# Nanobody designs against a nitrogen fixation protein

A phenylalanine near the end of the target's chain, set in a short run of alanines, is the most distinctive residue of this site. The target is a nitrogen fixation protein from Alphaproteobacteria, possibly a single domain of it, and the binder is a 118-residue nanobody. All structures and binding effects here are model predictions, and none is an experimental finding.

Target sequence: MTGKLCPSAQPDMAGAQVLGVHRPGQDVAYVAGTVPVTDAVLAATGDVPPTLVYRFAAPCAEKRCGHFDGERCQLATRIAAKLSPVETRLPACAIRKTCRWHGQEGSAACLRCPQVTTTITEENDPLRDVAFAAE

Starting nanobody: QVQLQESGGGLVQAGGSLRLSCAASAANFKYLTMGWYRQAPGKERAAAAAATYDGYTFAADSVKGRFTISRDNAKNTVYLQMNSLKPEDTAVYYCAAWYGIGGEERYWGQGTQVTVSS

Here is the predicted structure of the unmutated complex.
């Protein structure tokens, strides 16, 4: 796989790996190295969607993804534009060199990335504004 | 792998109400977000409202207070209750589905016309 990685992927995407772990409502803690997505990882979350407990990375789906416009990931654009940074230094990240968001938005994406939860919850949080491009 | 079937569009007078339905056929619908986009003549398709599997709902500012989205996970169905309709709500309304916040191509229904007469 020679393409860019998405740092907010689903665990059933081809080539998926665990990027990090977080408690609900807290920023992600990135794991070191490559941690595969196993049945044990998925089973540990019970009835809770795995993306509430883990952050996953996988090759960007590009034209199959609703955020990718043929050239750029519009989710990354909205993250860099609309979210406040949650870091003052780049966090250690196993996928940065091949990350779609970093390649597109640079450090602006990375300083905001730890607050991203792939699953959207009922809590009032800024992710709602970046996930849904409204009229 | 996701198929969407919309219903409920039509002609309604301004100030009236209409309810759209969209049923999904999908494996693993627990991770599927469902919502409604609309495309008015001469405009790009834009999100009107969405509901996640775990109960979060979103509505565009232009429809907040007037449109209510709800979801019946047992039937894999999402509903859009549209009240206090205005002529500017006239559009083709599309059911859409996708997994979570990212990663996957959105699945689209065929669209249903909503026309609000003045």

Numbering runs sequentially along each chain rather than following an antibody scheme. Every swap is made in the binder, and each design is compared with the reference, the best design up to that point. CDR1, CDR2 and CDR3 are the binder's variable loops.

## 1. Tyrosine 99 to arginine

Tyr99 sits in CDR3. Its contacts are unknown, because the starting nanobody cannot be placed reliably on the target.

Predicted affinity rises, and this design becomes the reference. Arg99 lies against target Gln10 and forms a salt bridge with target Asp12. A long, positive side chain reaching that carboxylate probably helps fix the loop in place.

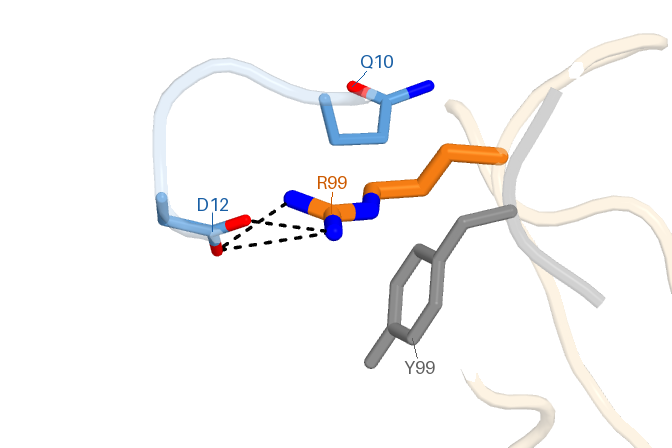
Tyrosine 99 to arginine beside target Gln10 and Asp12, with the old side chain gray, the new one orange and target residues blue. Here and below, any dashes link polar atoms that lie close in one sampled model; a bond that most other predictions lack is treated as absent in the text.

## 2. Arginine 99 to asparagine

The swap puts a short amide in place of the arginine that touches target Gln10 and Asp12.

It is computed to be strongly unfavorable, and Arg99 stays. The binder again lacks a dependable placement. Asparagine, like tyrosine, is neutral, which suggests that charge, and perhaps reach, matters here more than polarity alone.

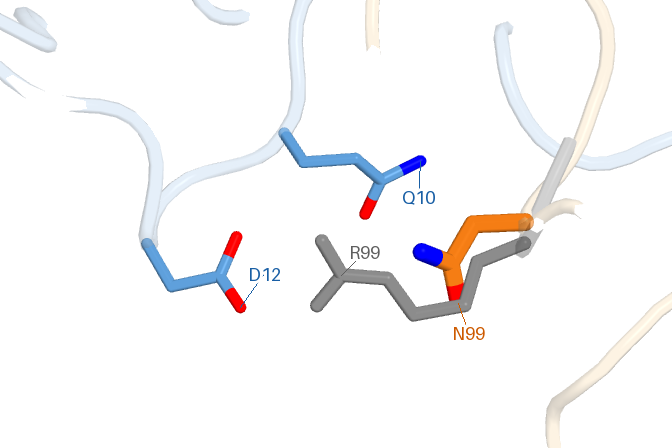
Arginine 99 to asparagine, with target Gln10 and Asp12.

## 3. Threonine 33 to aspartate, glutamate 104 to aspartate

Thr33 in CDR1 only grazes target Phe132, while Glu104 in CDR3 rests against target Gln10.

The calculation favors the pair, and both swaps enter the reference. Asp33 has no consistent partner, and Asp104 keeps the Gln10 contact. Binder Tyr31 picks up target Val48, while binder Tyr56, Ile101 and Arg106 lose contacts with target Arg128, Leu75 and Gly66, respectively. These changes do not explain the gain, and neither swap can be credited alone.

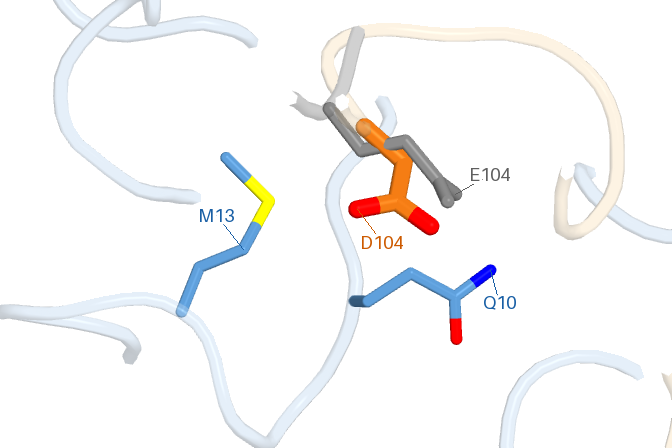
Glutamate 104 to aspartate, with target Gln10 and Met13.

## 4. Phenylalanine 58 to arginine

Phe58 in CDR2 lies against target Arg128 and Phe132.

The swap is predicted to be tolerated, with about the same affinity, so the reference keeps Phe58. Arg58 still touches Phe132 and forms a salt bridge with target Asp129, and binder Asp54 pairs with Arg128. However, a backbone hydrogen bond between binder Ala47 and target Ala133 disappears, as do binder Tyr31's contacts with target Asp47 and Val48. The gains and losses may simply cancel.

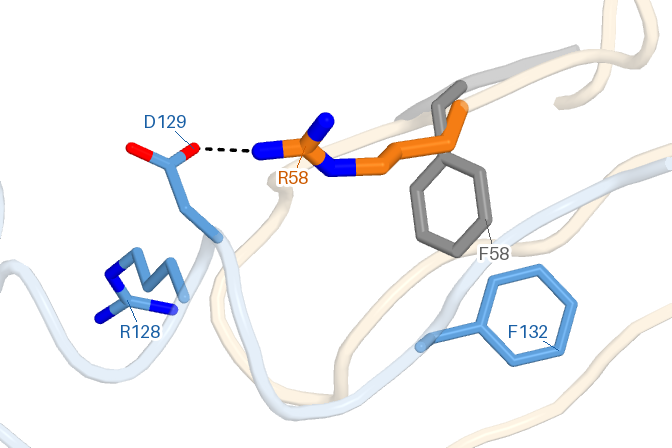
Phenylalanine 58 to arginine near target Arg128, Asp129 and Phe132, with the old binder laid onto the new pose.

## 5. Aspartate 54 to asparagine

Asp54, in CDR2, has no lasting contact with the target in the reference.

The swap is expected to help and is carried forward. Asn54 just brushes target Ile120, while binder Ile101 regains target Leu75 and binder Arg106 regains target Gly66. Removing an unpaired negative charge near an acidic stretch of the target may let the binder settle better, though the direct contact is too light to account for much.

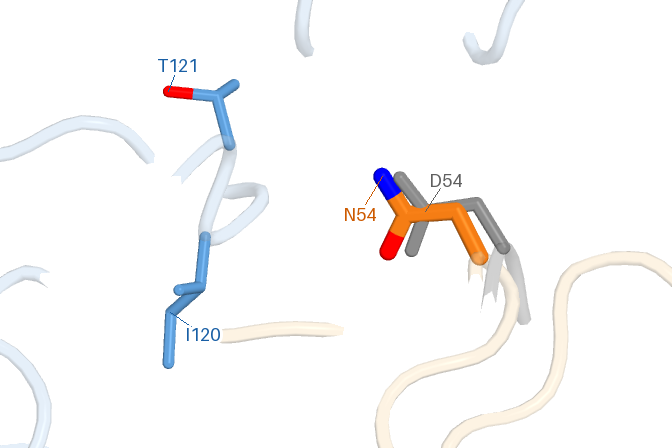
Aspartate 54 to asparagine, with target Ile120 and Thr121.

## 6. Isoleucine 101 to phenylalanine, glycine 102 to serine

Both positions are in CDR3. Ile101 nestles among target Leu75, Thr118, Ile120, Leu127 and Ala131, and its backbone hydrogen-bonds to target Ser8 and Thr118. Gly102 lightly touches target Ser8, Cys65, His67 and Leu75.

Predicted affinity falls, and the reference stands. Phe101 keeps the same side-chain neighbors, adds target Val116 and Thr117, and trades the Ser8 bond for one to His67. Ser102 hydrogen-bonds to Ser8. The added contacts do not explain the loss. The ring may crowd this largely hydrophobic pocket, or the loop may need glycine's flexibility.

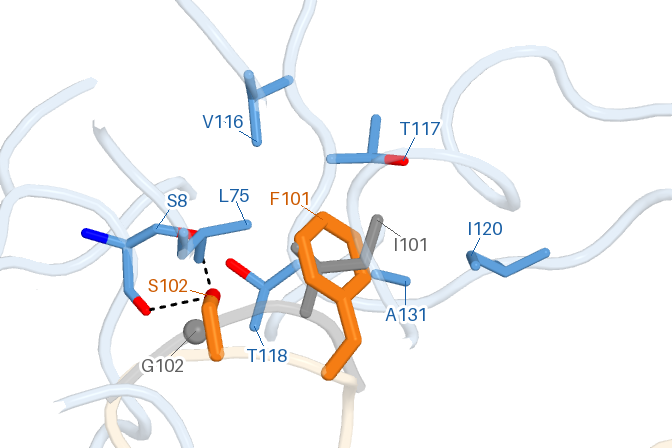
Isoleucine 101 to phenylalanine and glycine 102 to serine, with target residues including Ser8, Leu75, Thr118 and Ile120.

## 7. Alanine 50 to leucine, phenylalanine 58 to aspartate

These CDR2 residues both touch target Phe132, and Phe58 also meets target Arg128.

Together the swaps are predicted to be very damaging, and neither is kept. Leu50 still touches Phe132. Asp58 forms a salt bridge with Arg128 but gives up Phe132. Binder Ala47 loses its backbone bond to target Ala133, and binder Ile101 loses target Ser8 and Leu75. The new charge pair apparently cannot make up for the disturbed fit.

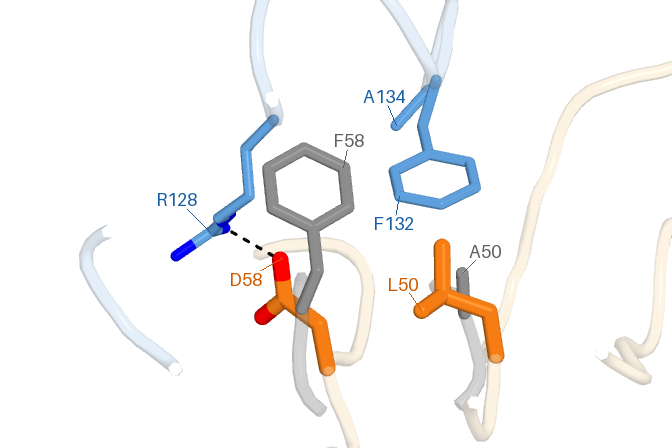
Alanine 50 to leucine and phenylalanine 58 to aspartate, with target Arg128, Phe132 and Ala134.

## 8. Alanine 50 to valine, phenylalanine 58 to arginine

The same neighbors of target Phe132 change again, with a branched side chain at 50 and a positive one replacing the ring that meets target Arg128.

The calculation disfavors this design, leaving the reference unchanged. Val50 touches Phe132, while Arg58 bonds to the Arg128 backbone and pairs with target Asp129, now without touching Phe132. Binder Ile101 loses target Leu75. Arg58 alone made little difference in design 4, so valine's bulk is the likelier cause, although that comparison used an earlier reference.

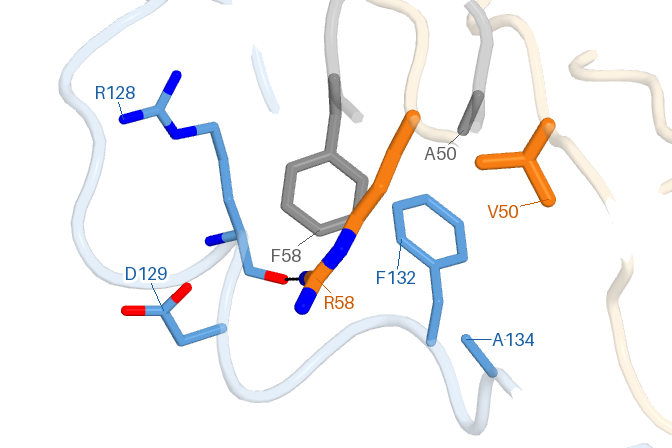
Alanine 50 to valine and phenylalanine 58 to arginine, with target Arg128, Asp129, Phe132 and Ala134.

## 9. Phenylalanine 58 to aspartate

Here only the ring lying against target Arg128 and Phe132 is replaced.

Predicted affinity falls sharply, so Phe58 remains. Asp58 makes only glancing contact with either residue. Binder Asn54 gains a hydrogen bond to the backbone of target Thr121, but the bond from binder Ala47 to target Ala133 is lost. Phenylalanine and arginine can both cover part of Phe132, whereas aspartate is probably too short and polar. It may also be repelled by target Asp129.

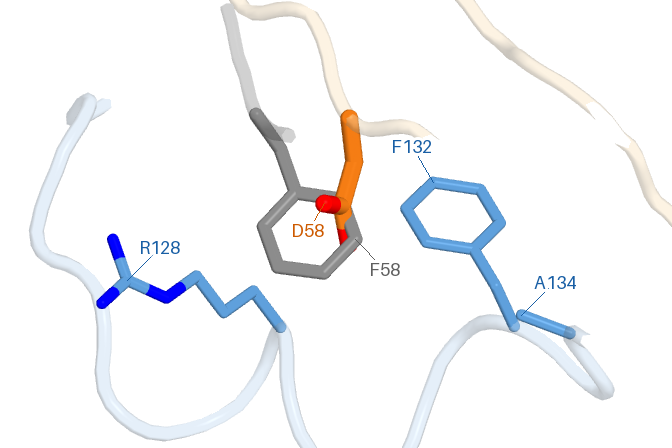
Phenylalanine 58 to aspartate, with target Arg128, Phe132 and Ala134.

## 10. Glycine 103 to aspartate

Gly103 in CDR3 shares a backbone hydrogen bond with target Ser8.

The swap is predicted to be advantageous and joins the reference. Asp103 bonds backbone to backbone with target Gly66 and lies against Gly66 and His67. Binder Ile101 switches its backbone bond from Ser8 to His67, and binder Asp104 leaves target Gln10. Binder Ala47 and Tyr56 gain target Ala134 and Ile120, respectively. With no salt bridge from Asp103, the benefit plausibly comes from reseating CDR3 along the target's Gly66 loop.

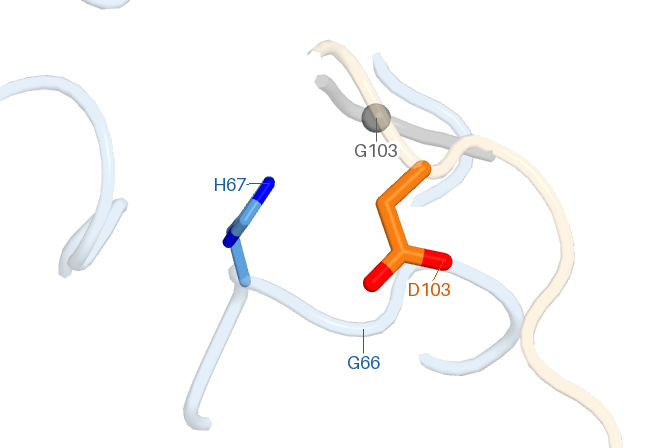
Glycine 103 to aspartate near target Gly66 and His67, with the old binder laid onto the new pose.

## 11. Arginine 99 to tyrosine, aspartate 103 to glycine

Both CDR3 positions return to their starting residues. Arg99 contacts target Gln10 and Asp12, and Asp103 contacts target Gly66 and His67.

The combination is expected to hurt badly and is dropped. Tyr99 retains the packing and backbone bond with Gln10 but has no salt bridge to Asp12. Gly103 returns to target Ser8, and binder Asp104 loses its backbone bond with target Cys65. Each swap undoes an earlier predicted gain, so both probably contribute.

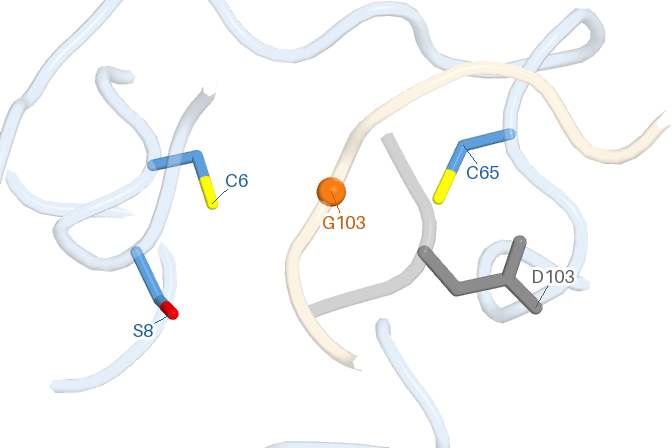
Aspartate 103 to glycine near target Cys6, Ser8 and Cys65, with the old binder laid onto the new pose.

## 12. Alanine 50 to leucine

Ala50, whose methyl group meets target Phe132, now changes on its own.

The result is computed to be highly unfavorable, and alanine stays. Leu50 still touches Phe132, but binder Ala47 and Phe58 both lose target Ala134, and binder Ile101 loses target Leu75. The larger side chain seems to wedge the surfaces apart, consistent with the earlier leucine and valine designs.

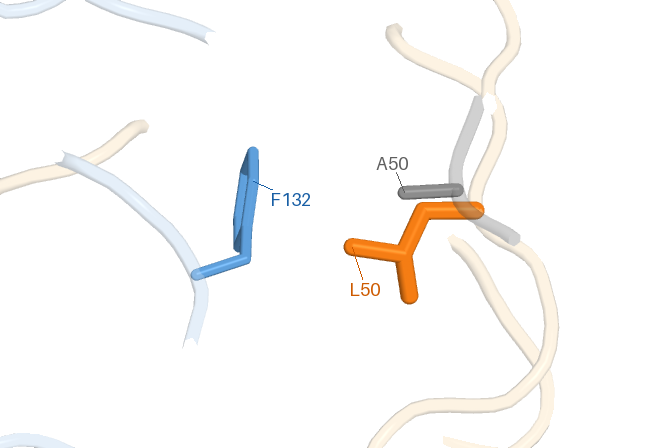
Alanine 50 to leucine, with target Phe132.

## 13. Tryptophan 98 to leucine, glycine 102 to aspartate

In CDR3, Trp98 lies against target Phe132, and Gly102 skims target Ser8, Cys65, His67 and Leu75.

Predicted affinity falls steeply, and both swaps are discarded. The model no longer settles on a binding arrangement, so there are no new contacts to read. Losing an aromatic partner for Phe132 or forcing a charge into a close-fitting spot could each be responsible.

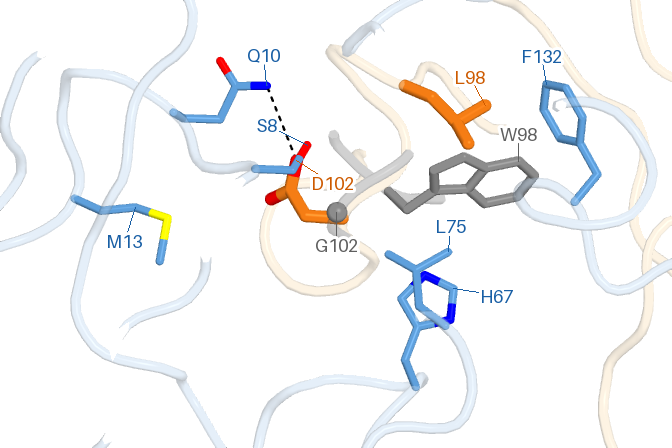
Tryptophan 98 to leucine and glycine 102 to aspartate, with target residues including Ser8, His67, Leu75 and Phe132.

## 14. Tyrosine 31 to serine, glycine 102 to alanine

Tyr31 in CDR1 rests on target Pro49, while Gly102 has only its faint contacts around target Ser8 and His67.

This pair is disfavored by the calculation, and the reference holds. Ser31 finds no stable partner, and Ala102 touches target Ala9. Binder Tyr53 also loses Pro49, and binder Asp104 loses its backbone bond to target Cys65. Aromatic rings pack well against proline, so uncovering Pro49 may be costly, but the added methyl at 102 could matter too.

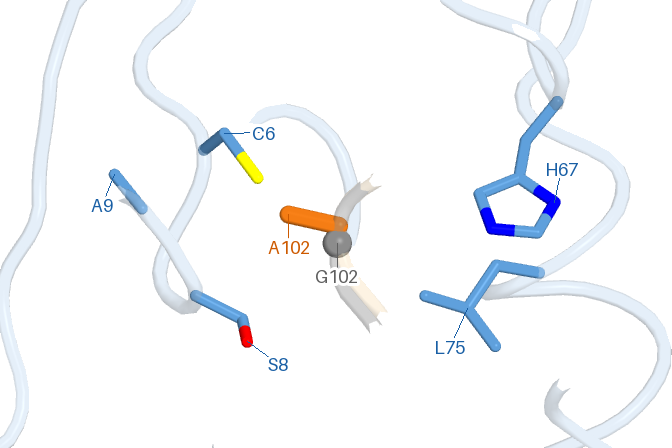
Glycine 102 to alanine, with target Cys6, Ser8, Ala9, His67 and Leu75.

## 15. Tyrosine 31 to aspartate, glycine 100 to serine

Tyr31 covers target Pro49, and Gly100 in CDR3 sits at the edge of contact with target Gln10 and Thr118.

The calculation strongly disfavors the design, and neither swap is retained. Asp31 holds no contact, and Ser100 only skims target Ser8, Gln10 and Thr118. Binder Tyr53 again loses Pro49, and binder Asp103 loses its backbone bond with target Gly66. The missing ring, a reshaped CDR3, or both may be the cause.

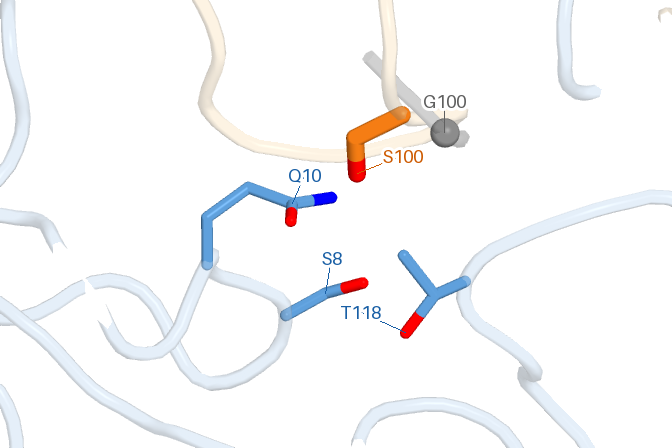
Glycine 100 to serine, with target Ser8, Gln10 and Thr118.

## The resulting nanobody

Design 10 is the best overall, carrying Asp33, Asn54, Arg99, Asp103 and Asp104. It is predicted to bind far better than the starting nanobody, and its interface is modelled with confidence.

Final nanobody: QVQLQESGGGLVQAGGSLRLSCAASAANFKYLDMGWYRQAPGKERAAAAAATYNGYTFAADSVKGRFTISRDNAKNTVYLQMNSLKPEDTAVYYCAAWRGIGDDERYWGQGTQVTVSS

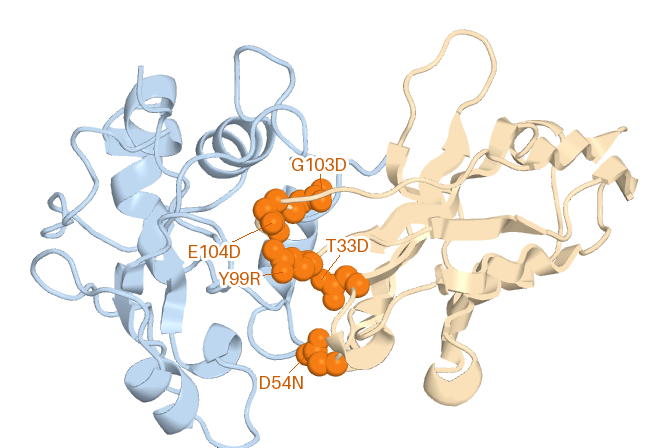
The whole final complex, with the target pale blue, the binder pale orange and side chains that differ from the start as orange spheres.

## What this target wants

In CDR3, the predictions favor a long, positive side chain at 99 to pair with target Asp12, and aspartate over glycine at 103, lying along target Gly66 and His67. Backbone bonds from binder residues 103, 104 and 106 run along target Gly66, Cys65 and Arg64. Binder Ile101 fills the pocket formed by target Leu75, Val116, Thr118, Leu127 and Ala131.

Around target Phe132, the predictions favor a small alanine at binder position 50 and a large side chain at 58, either phenylalanine or, in one setting, arginine. Binder Trp98 completes this cluster. Nearby, framework Ala47 bonds to the backbone of target Ala133, and framework Arg38 pairs with target Glu135. Elsewhere, binder Tyr31 and Tyr53 cover target Pro49, Tyr56 hydrogen-bonds to target Asp125, and neutral asparagine is preferred to aspartate at 54.

The clearest things to avoid, by these predictions, are added bulk at 50, aspartate at 58 and loss of the charge at 99. Keeping Tyr31, Trp98, Gly100, Ile101 and Gly102 also looks prudent, though each was changed only alongside another residue. Extra contacts or a new salt bridge do not by themselves raise predicted affinity, and they are best judged against what the rest of the interface gives up.